Biochemist: What surface of the target, a DUF6883 domain-containing protein from Cyanobacteriota, does this 73-residue minibinder cover?

The target sequence is: MKLPNGHLADLGNKIEEYSLNLNHQAGKNKAILFASKLGITLENAELLKQALKEAAINEDVIIQKTNEYGTHYNMKFWLQTEVGESLILAAWIIRSGETFPRLTNCYPVKK

The starting binder is: DKKERKRMKKLLRKAIRRLKAEGVEDKDNLFAIDEAEHIIEQIQEIDKEGEDPNRMADVEISFDLMMIYLEEN

Structural biologist: It covers a set of strands and the neighboring helices. Binder helix 3 lies across the strands, meeting target H72, L89, T104 and Y107, while helix 2 faces the target's helical stretch from N29 to K37. All the structures and outcomes here are computed predictions, not measurements. Each trial edits the best design so far, which we call the template.

Biochemist: Relative to the starting template, would K27E+D28Y+E60I be expected to raise or lower binding?

Structural biologist: Raise it, most likely. In helix 2, binder position 27 trades contact with target I32 for a hydrogen bond to S36 and a salt bridge to K37. Binder Y28 gives up the aspartate's bridge but lies against target L33, K37, V109 and K110. In helix 3, I60 exchanges polar bonds to target K65 and N67 for packing against K65 and H72, still touching Y69. Burying more nonpolar surface may help, though no single edit can be credited. All three enter the template.

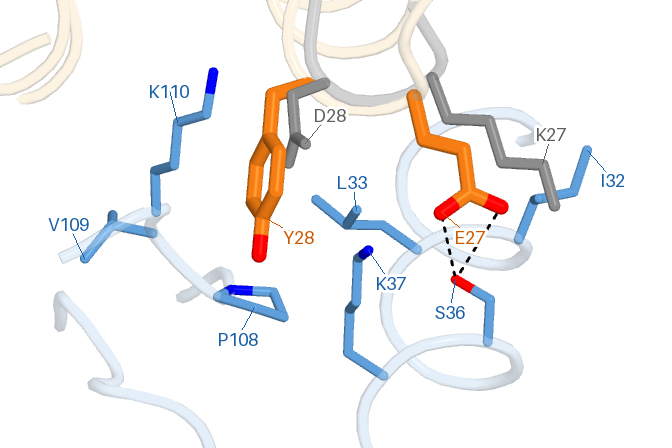
Binder D28Y and K27E beside target L33, S36, K37 and K110, with old side chains gray, new ones orange and target residues blue. In every panel, a dashed line is a polar contact in that particular model; the text counts only contacts that most of the models share.

Biochemist: Does D34G+N54D+A57S do anything to binding at all?

Structural biologist: Not really; it is predicted to be neutral, so the template stays. Glycine in helix 2 loses a hydrogen bond to target N29. In helix 3, D54 turns a hydrogen bond with target R95 into a salt bridge, and S57 touches target Y69 as alanine does. These changes may be minor, or may cancel.

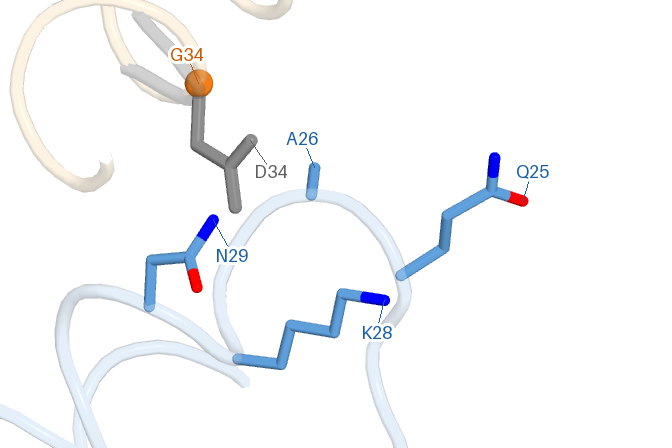
Binder D34G near target A26 and N29.

Biochemist: Is E27H+F31I+M66F harmful or helpful?

Structural biologist: Very harmful, according to the prediction. Binder H27 loses the bonds to target S36 and K37. Binder I31 still meets target N29, K30 and L33, but misses Y107, which the phenylalanine ring reaches. In helix 3, F66 loses a backbone hydrogen bond to that same tyrosine. Loosening around target Y107 is a plausible cause.

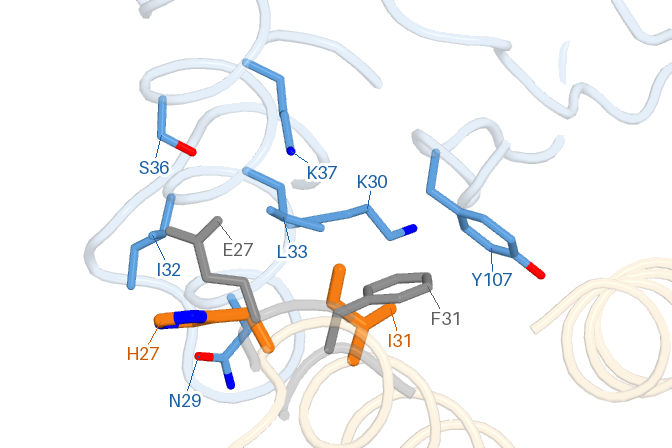
Binder F31I and E27H with target L33, S36, K37 and Y107.

Biochemist: Would N54D+I61V raise or lower binding?

Structural biologist: Lower it, the prediction says. Binder D54 again pairs with target R95. Midway along helix 3, V61 keeps target H72 and T104 but touches A91 in place of I93. Since N54D also appears in a neutral trial, I suspect valine is too short to fill this site.

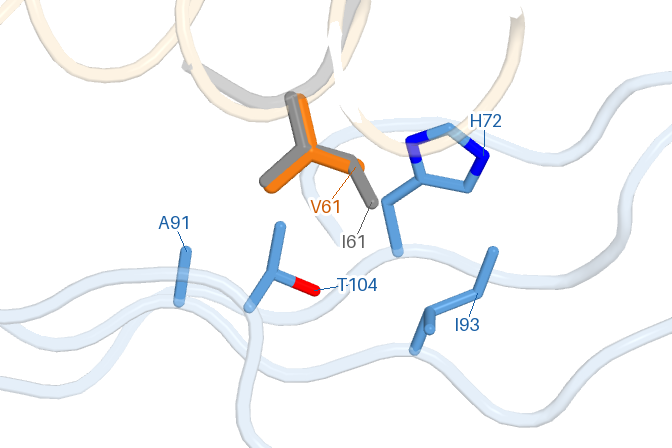
Binder I61V among target H72, A91, I93 and T104.

Biochemist: Does E35T+I61M change anything?

Structural biologist: Yes, it greatly weakens predicted binding. Binder E35, in helix 2, hydrogen-bonds to target Y18 and N105 and pairs with K30; the shorter, uncharged threonine holds none of them. Binder M61 meets target A91 and W92 instead of I93. Both the missing polar network and the altered fit could contribute.

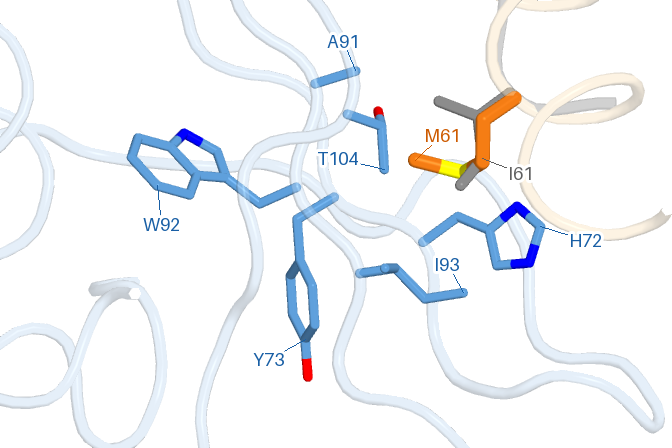
Binder I61M among target H72, A91, W92, I93 and T104.

Biochemist: Is D34S+N54D harmful or helpful?

Structural biologist: Neither, as modelled. Binder S34 preserves the hydrogen bond to target N29, which needs no charge, and binder D54 forms its salt bridge with target R95. That pairing brings no evident gain, and neither edit is kept.

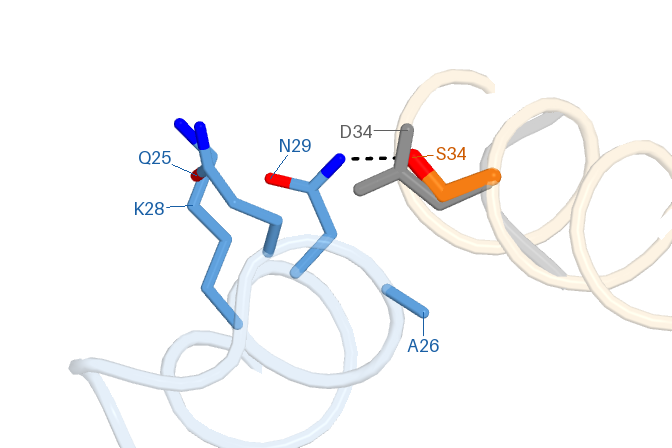
Binder D34S near target A26 and N29.

Biochemist: Would you expect F31Q+E51W+D58T to raise or lower binding?

Structural biologist: Lower it, most likely. Binder Q31 keeps the phenylalanine's neighbors but offers them a polar amide instead of a ring. Binder W51, in a loop, settles against target Y69, while T58 in helix 3 loses a salt bridge to target K14. Backbone hydrogen bonds from binder L65 and M66 to target Y107 also disappear. The tryptophan's new contact seems unable to offset all this.

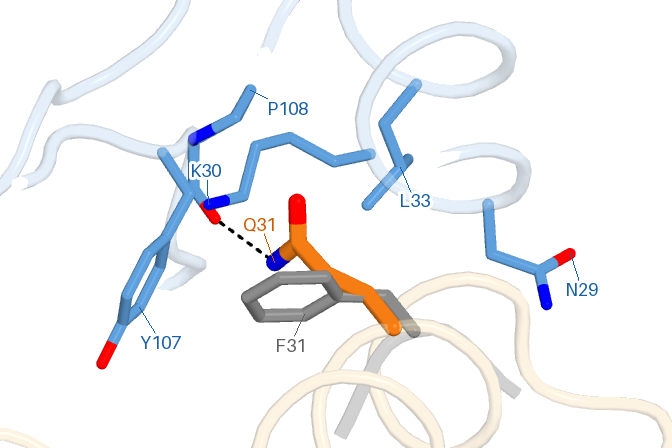
Binder F31Q with target N29, K30, L33 and Y107.

Biochemist: Does E27K+D34G affect binding at all?

Structural biologist: Not really; the computed result is about level. Binder K27 returns to target I32, giving up S36 and K37, and binder G34 lets go of target N29. Those polar bonds therefore look dispensable.

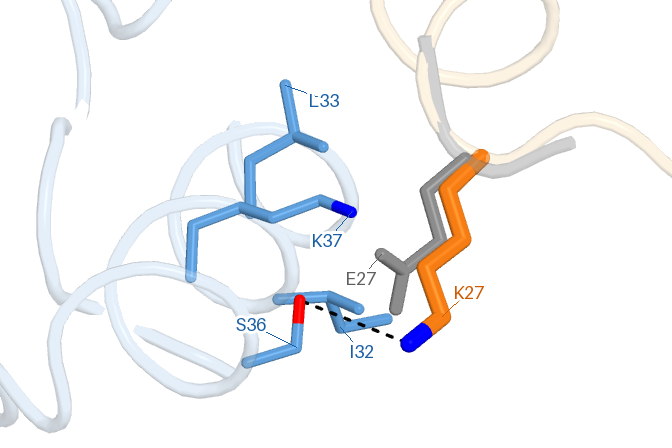
Binder E27K beside target I32, S36 and K37.

Biochemist: Is F31L+E35Y harmful or helpful?

Structural biologist: Severely harmful, the prediction suggests. Binder L31, like isoleucine, falls short of target Y107. Binder Y35 retains a hydrogen bond to target N105 but loses Y18 and the salt bridge to K30. The binder's D58 also parts from target K14. I infer that this patch suits a ring at binder position 31 and a carboxylate at 35, though their effects are not separated.

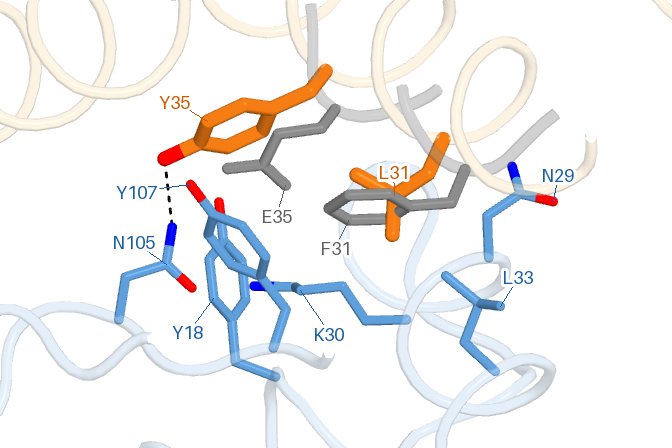
Binder F31L and E35Y with target Y18, K30, N105 and Y107.

Biochemist: Which way would P53Q+D58S+L65V move binding?

Structural biologist: Sharply down, by prediction. All three sit in helix 3. Binder Q53 still touches target Y69, but binder S58 loses target K14 and T104. Binder L65 spans target L89, A90, A91, N105 and Y107; valine reaches only L89 and Y107, without the backbone hydrogen bond. Leucine's extra length may seat the helix on the strands, although the lost charge pair could matter too.

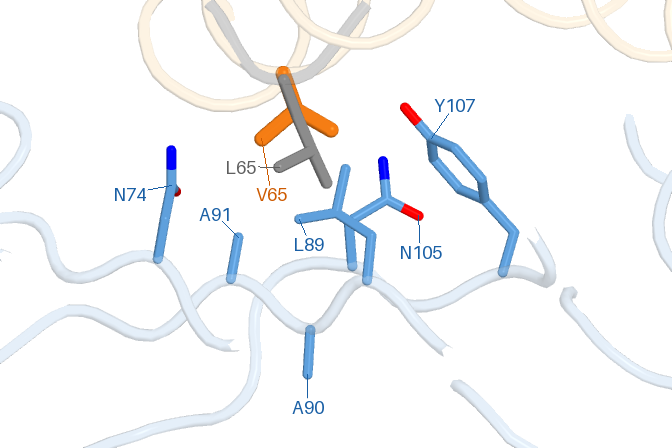
Binder L65V over target L89, A90, A91, N105 and Y107.

Biochemist: Does E27N+P53W do anything to binding?

Structural biologist: Yes, modelled binding becomes far weaker. Binder N27 loses target S36 and K37, but K27 does so without evident cost. That casts suspicion on binder W53, whose bulky ring meets target Y69 and R95 while binder N54 stops packing against that arginine. Crowding is possible, but the contacts don't explain so large a drop.

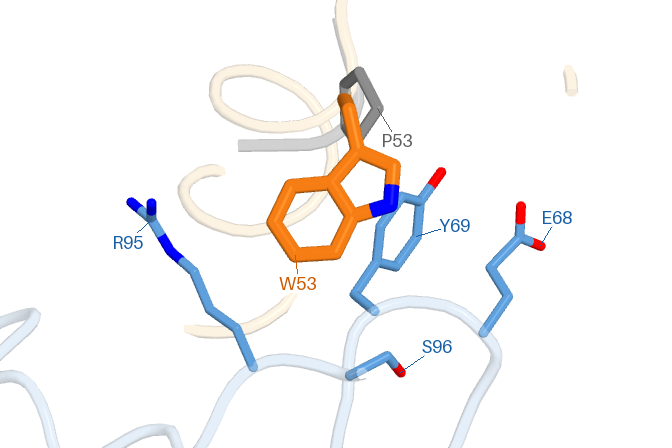
Binder P53W beside target Y69 and R95.

Biochemist: Is D64S+I68V harmful or helpful?

Structural biologist: Harmful, going by the prediction. In helix 3, S64 stays against target Q64 but loses the salt bridge to K65. Binder V68 rests on target L89, whereas the isoleucine only grazes Q64 and N74. Losing the charge seems the likelier cause.

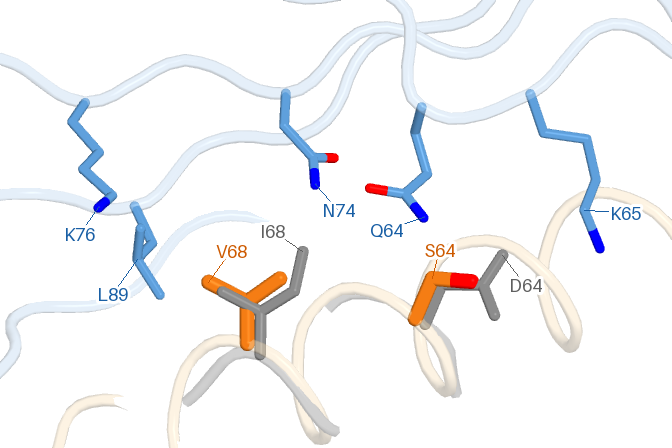
Binder I68V and D64S with target Q64, K65, N74 and L89.

Biochemist: Against the template, would P53D+N54K+I61A raise or lower binding?

Structural biologist: It is expected to lower it. Binder D53 keeps its contact with target Y69, but binder K54 puts a positive charge near target R95. Binder A61 retains only target T104, losing H72 and I93. Repulsion and an underfilled site are both reasonable explanations.

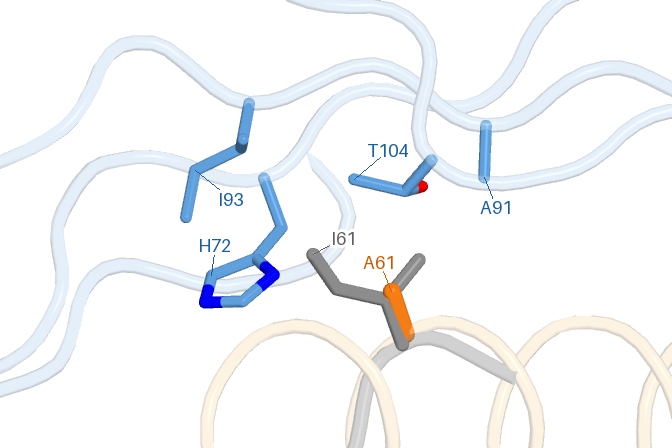
Binder I61A among target H72, I93 and T104.

Biochemist: Does D34H+M66L make any difference?

Structural biologist: Not really; predicted binding holds steady. Binder H34 still hydrogen-bonds to target N29, and binder L66 keeps the backbone bond to target Y107 that is lost with phenylalanine. The salt bridge from binder E35 to target K30 disappears, hinting that the glutamate's value goes beyond that pairing.

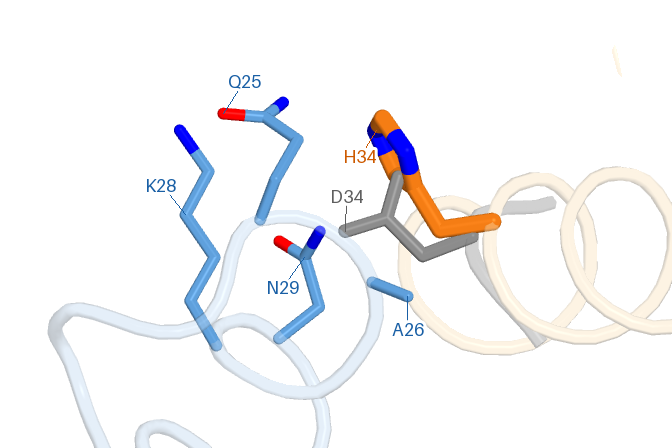
Binder D34H near target A26 and N29.

Biochemist: Is E27P+Y28D+E51D harmful or helpful?

Structural biologist: Neither, as computed, so the template stands. Binder P27 gives up its polar bonds and merely brushes target L33, while binder position 51 stays at the fringe of target Y69. Binder D28 exchanges the tyrosine's broad packing for its original salt bridge to target K37, perhaps an even trade. Such tolerance at 27 and 28 points indirectly to E60I as a source of the first trial's gain.

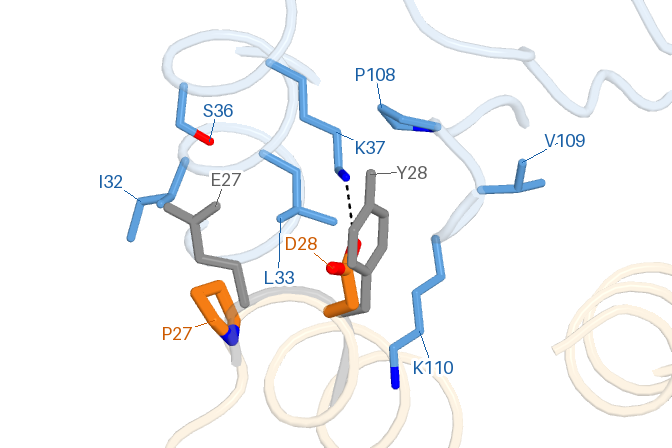
Binder Y28D and E27P with target L33, K37, V109 and K110.

Biochemist: Would E41L+I61T+D64G be expected to raise or lower binding?

Structural biologist: Lower it, most likely. Binder position 41, in helix 2, makes no lasting contact either way. Binder T61 gains a hydrogen bond to target H72 but loses I93, and binder G64 abandons the bridge to target K65. A polar bond may be a poor substitute for isoleucine's packing, and glycine can also destabilize a helix.

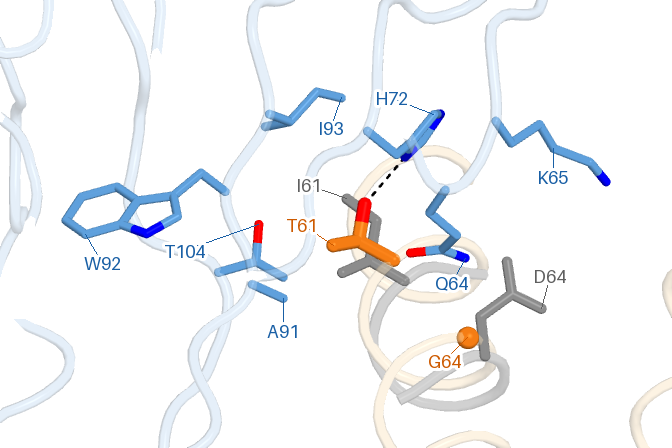
Binder I61T and D64G with target Q64, K65, H72 and I93.

Biochemist: Does D34S+E72M do anything to binding?

Structural biologist: Yes, it strengthens predicted binding, and both edits join the template. Binder S34 keeps the hydrogen bond to target N29. At the end of helix 3, M72 replaces a salt bridge to target K76 with packing, plausibly along the lysine's nonpolar stem. Because D34S is neutral alongside N54D, methionine is the likelier contributor, though it is never tried alone.

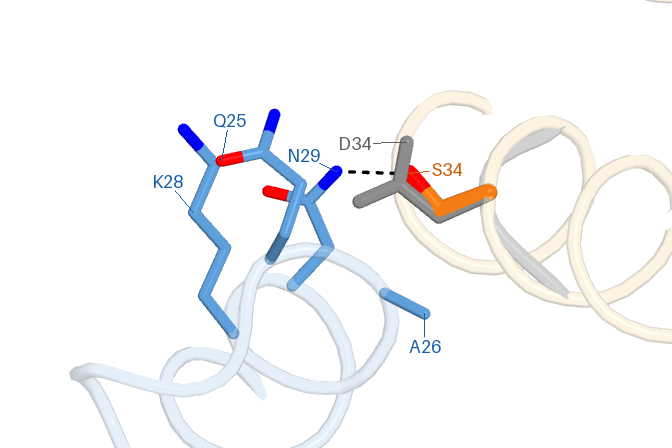
Binder D34S beside target Q25, A26, K28 and N29.

Biochemist: Which design comes out best overall?

Structural biologist: The one carrying K27E+D28Y+D34S+E60I+E72M. It is predicted to bind better than the start, with a confidently modelled interface.

Its sequence is: DKKERKRMKKLLRKAIRRLKAEGVEDEYNLFAISEAEHIIEQIQEIDKEGEDPNRMADVIISFDLMMIYLEMN

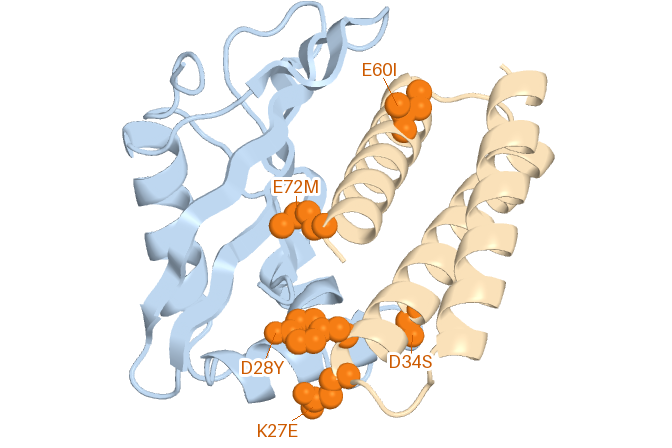
The final complex, with the target pale blue, the binder pale orange and side chains that differ from the start as orange spheres.

Biochemist: So what does this target want from a binder?

Structural biologist: The predictions favor a closely fitted nonpolar core: binder F31 reaching target Y107, binder I61 filling the site by target H72 and I93, and binder L65 spanning the strands. Around it, they favor acidic side chains, with binder E35 facing target Y18, K30 and N105, binder D58 facing target K14, and binder D64 facing target K65. Nonpolar side chains appear to suit binder positions 60 and 72, while 27, 28 and 34 allow some variety.

Since the edits come in groups, these preferences are inferences. On the binder, the predictions argue against shrinking or reshaping I61, shortening L65, removing the ring at 31 or stripping those acids. They also disfavor bulky rings at 53 and 66, and a positive charge at 54 beside target R95.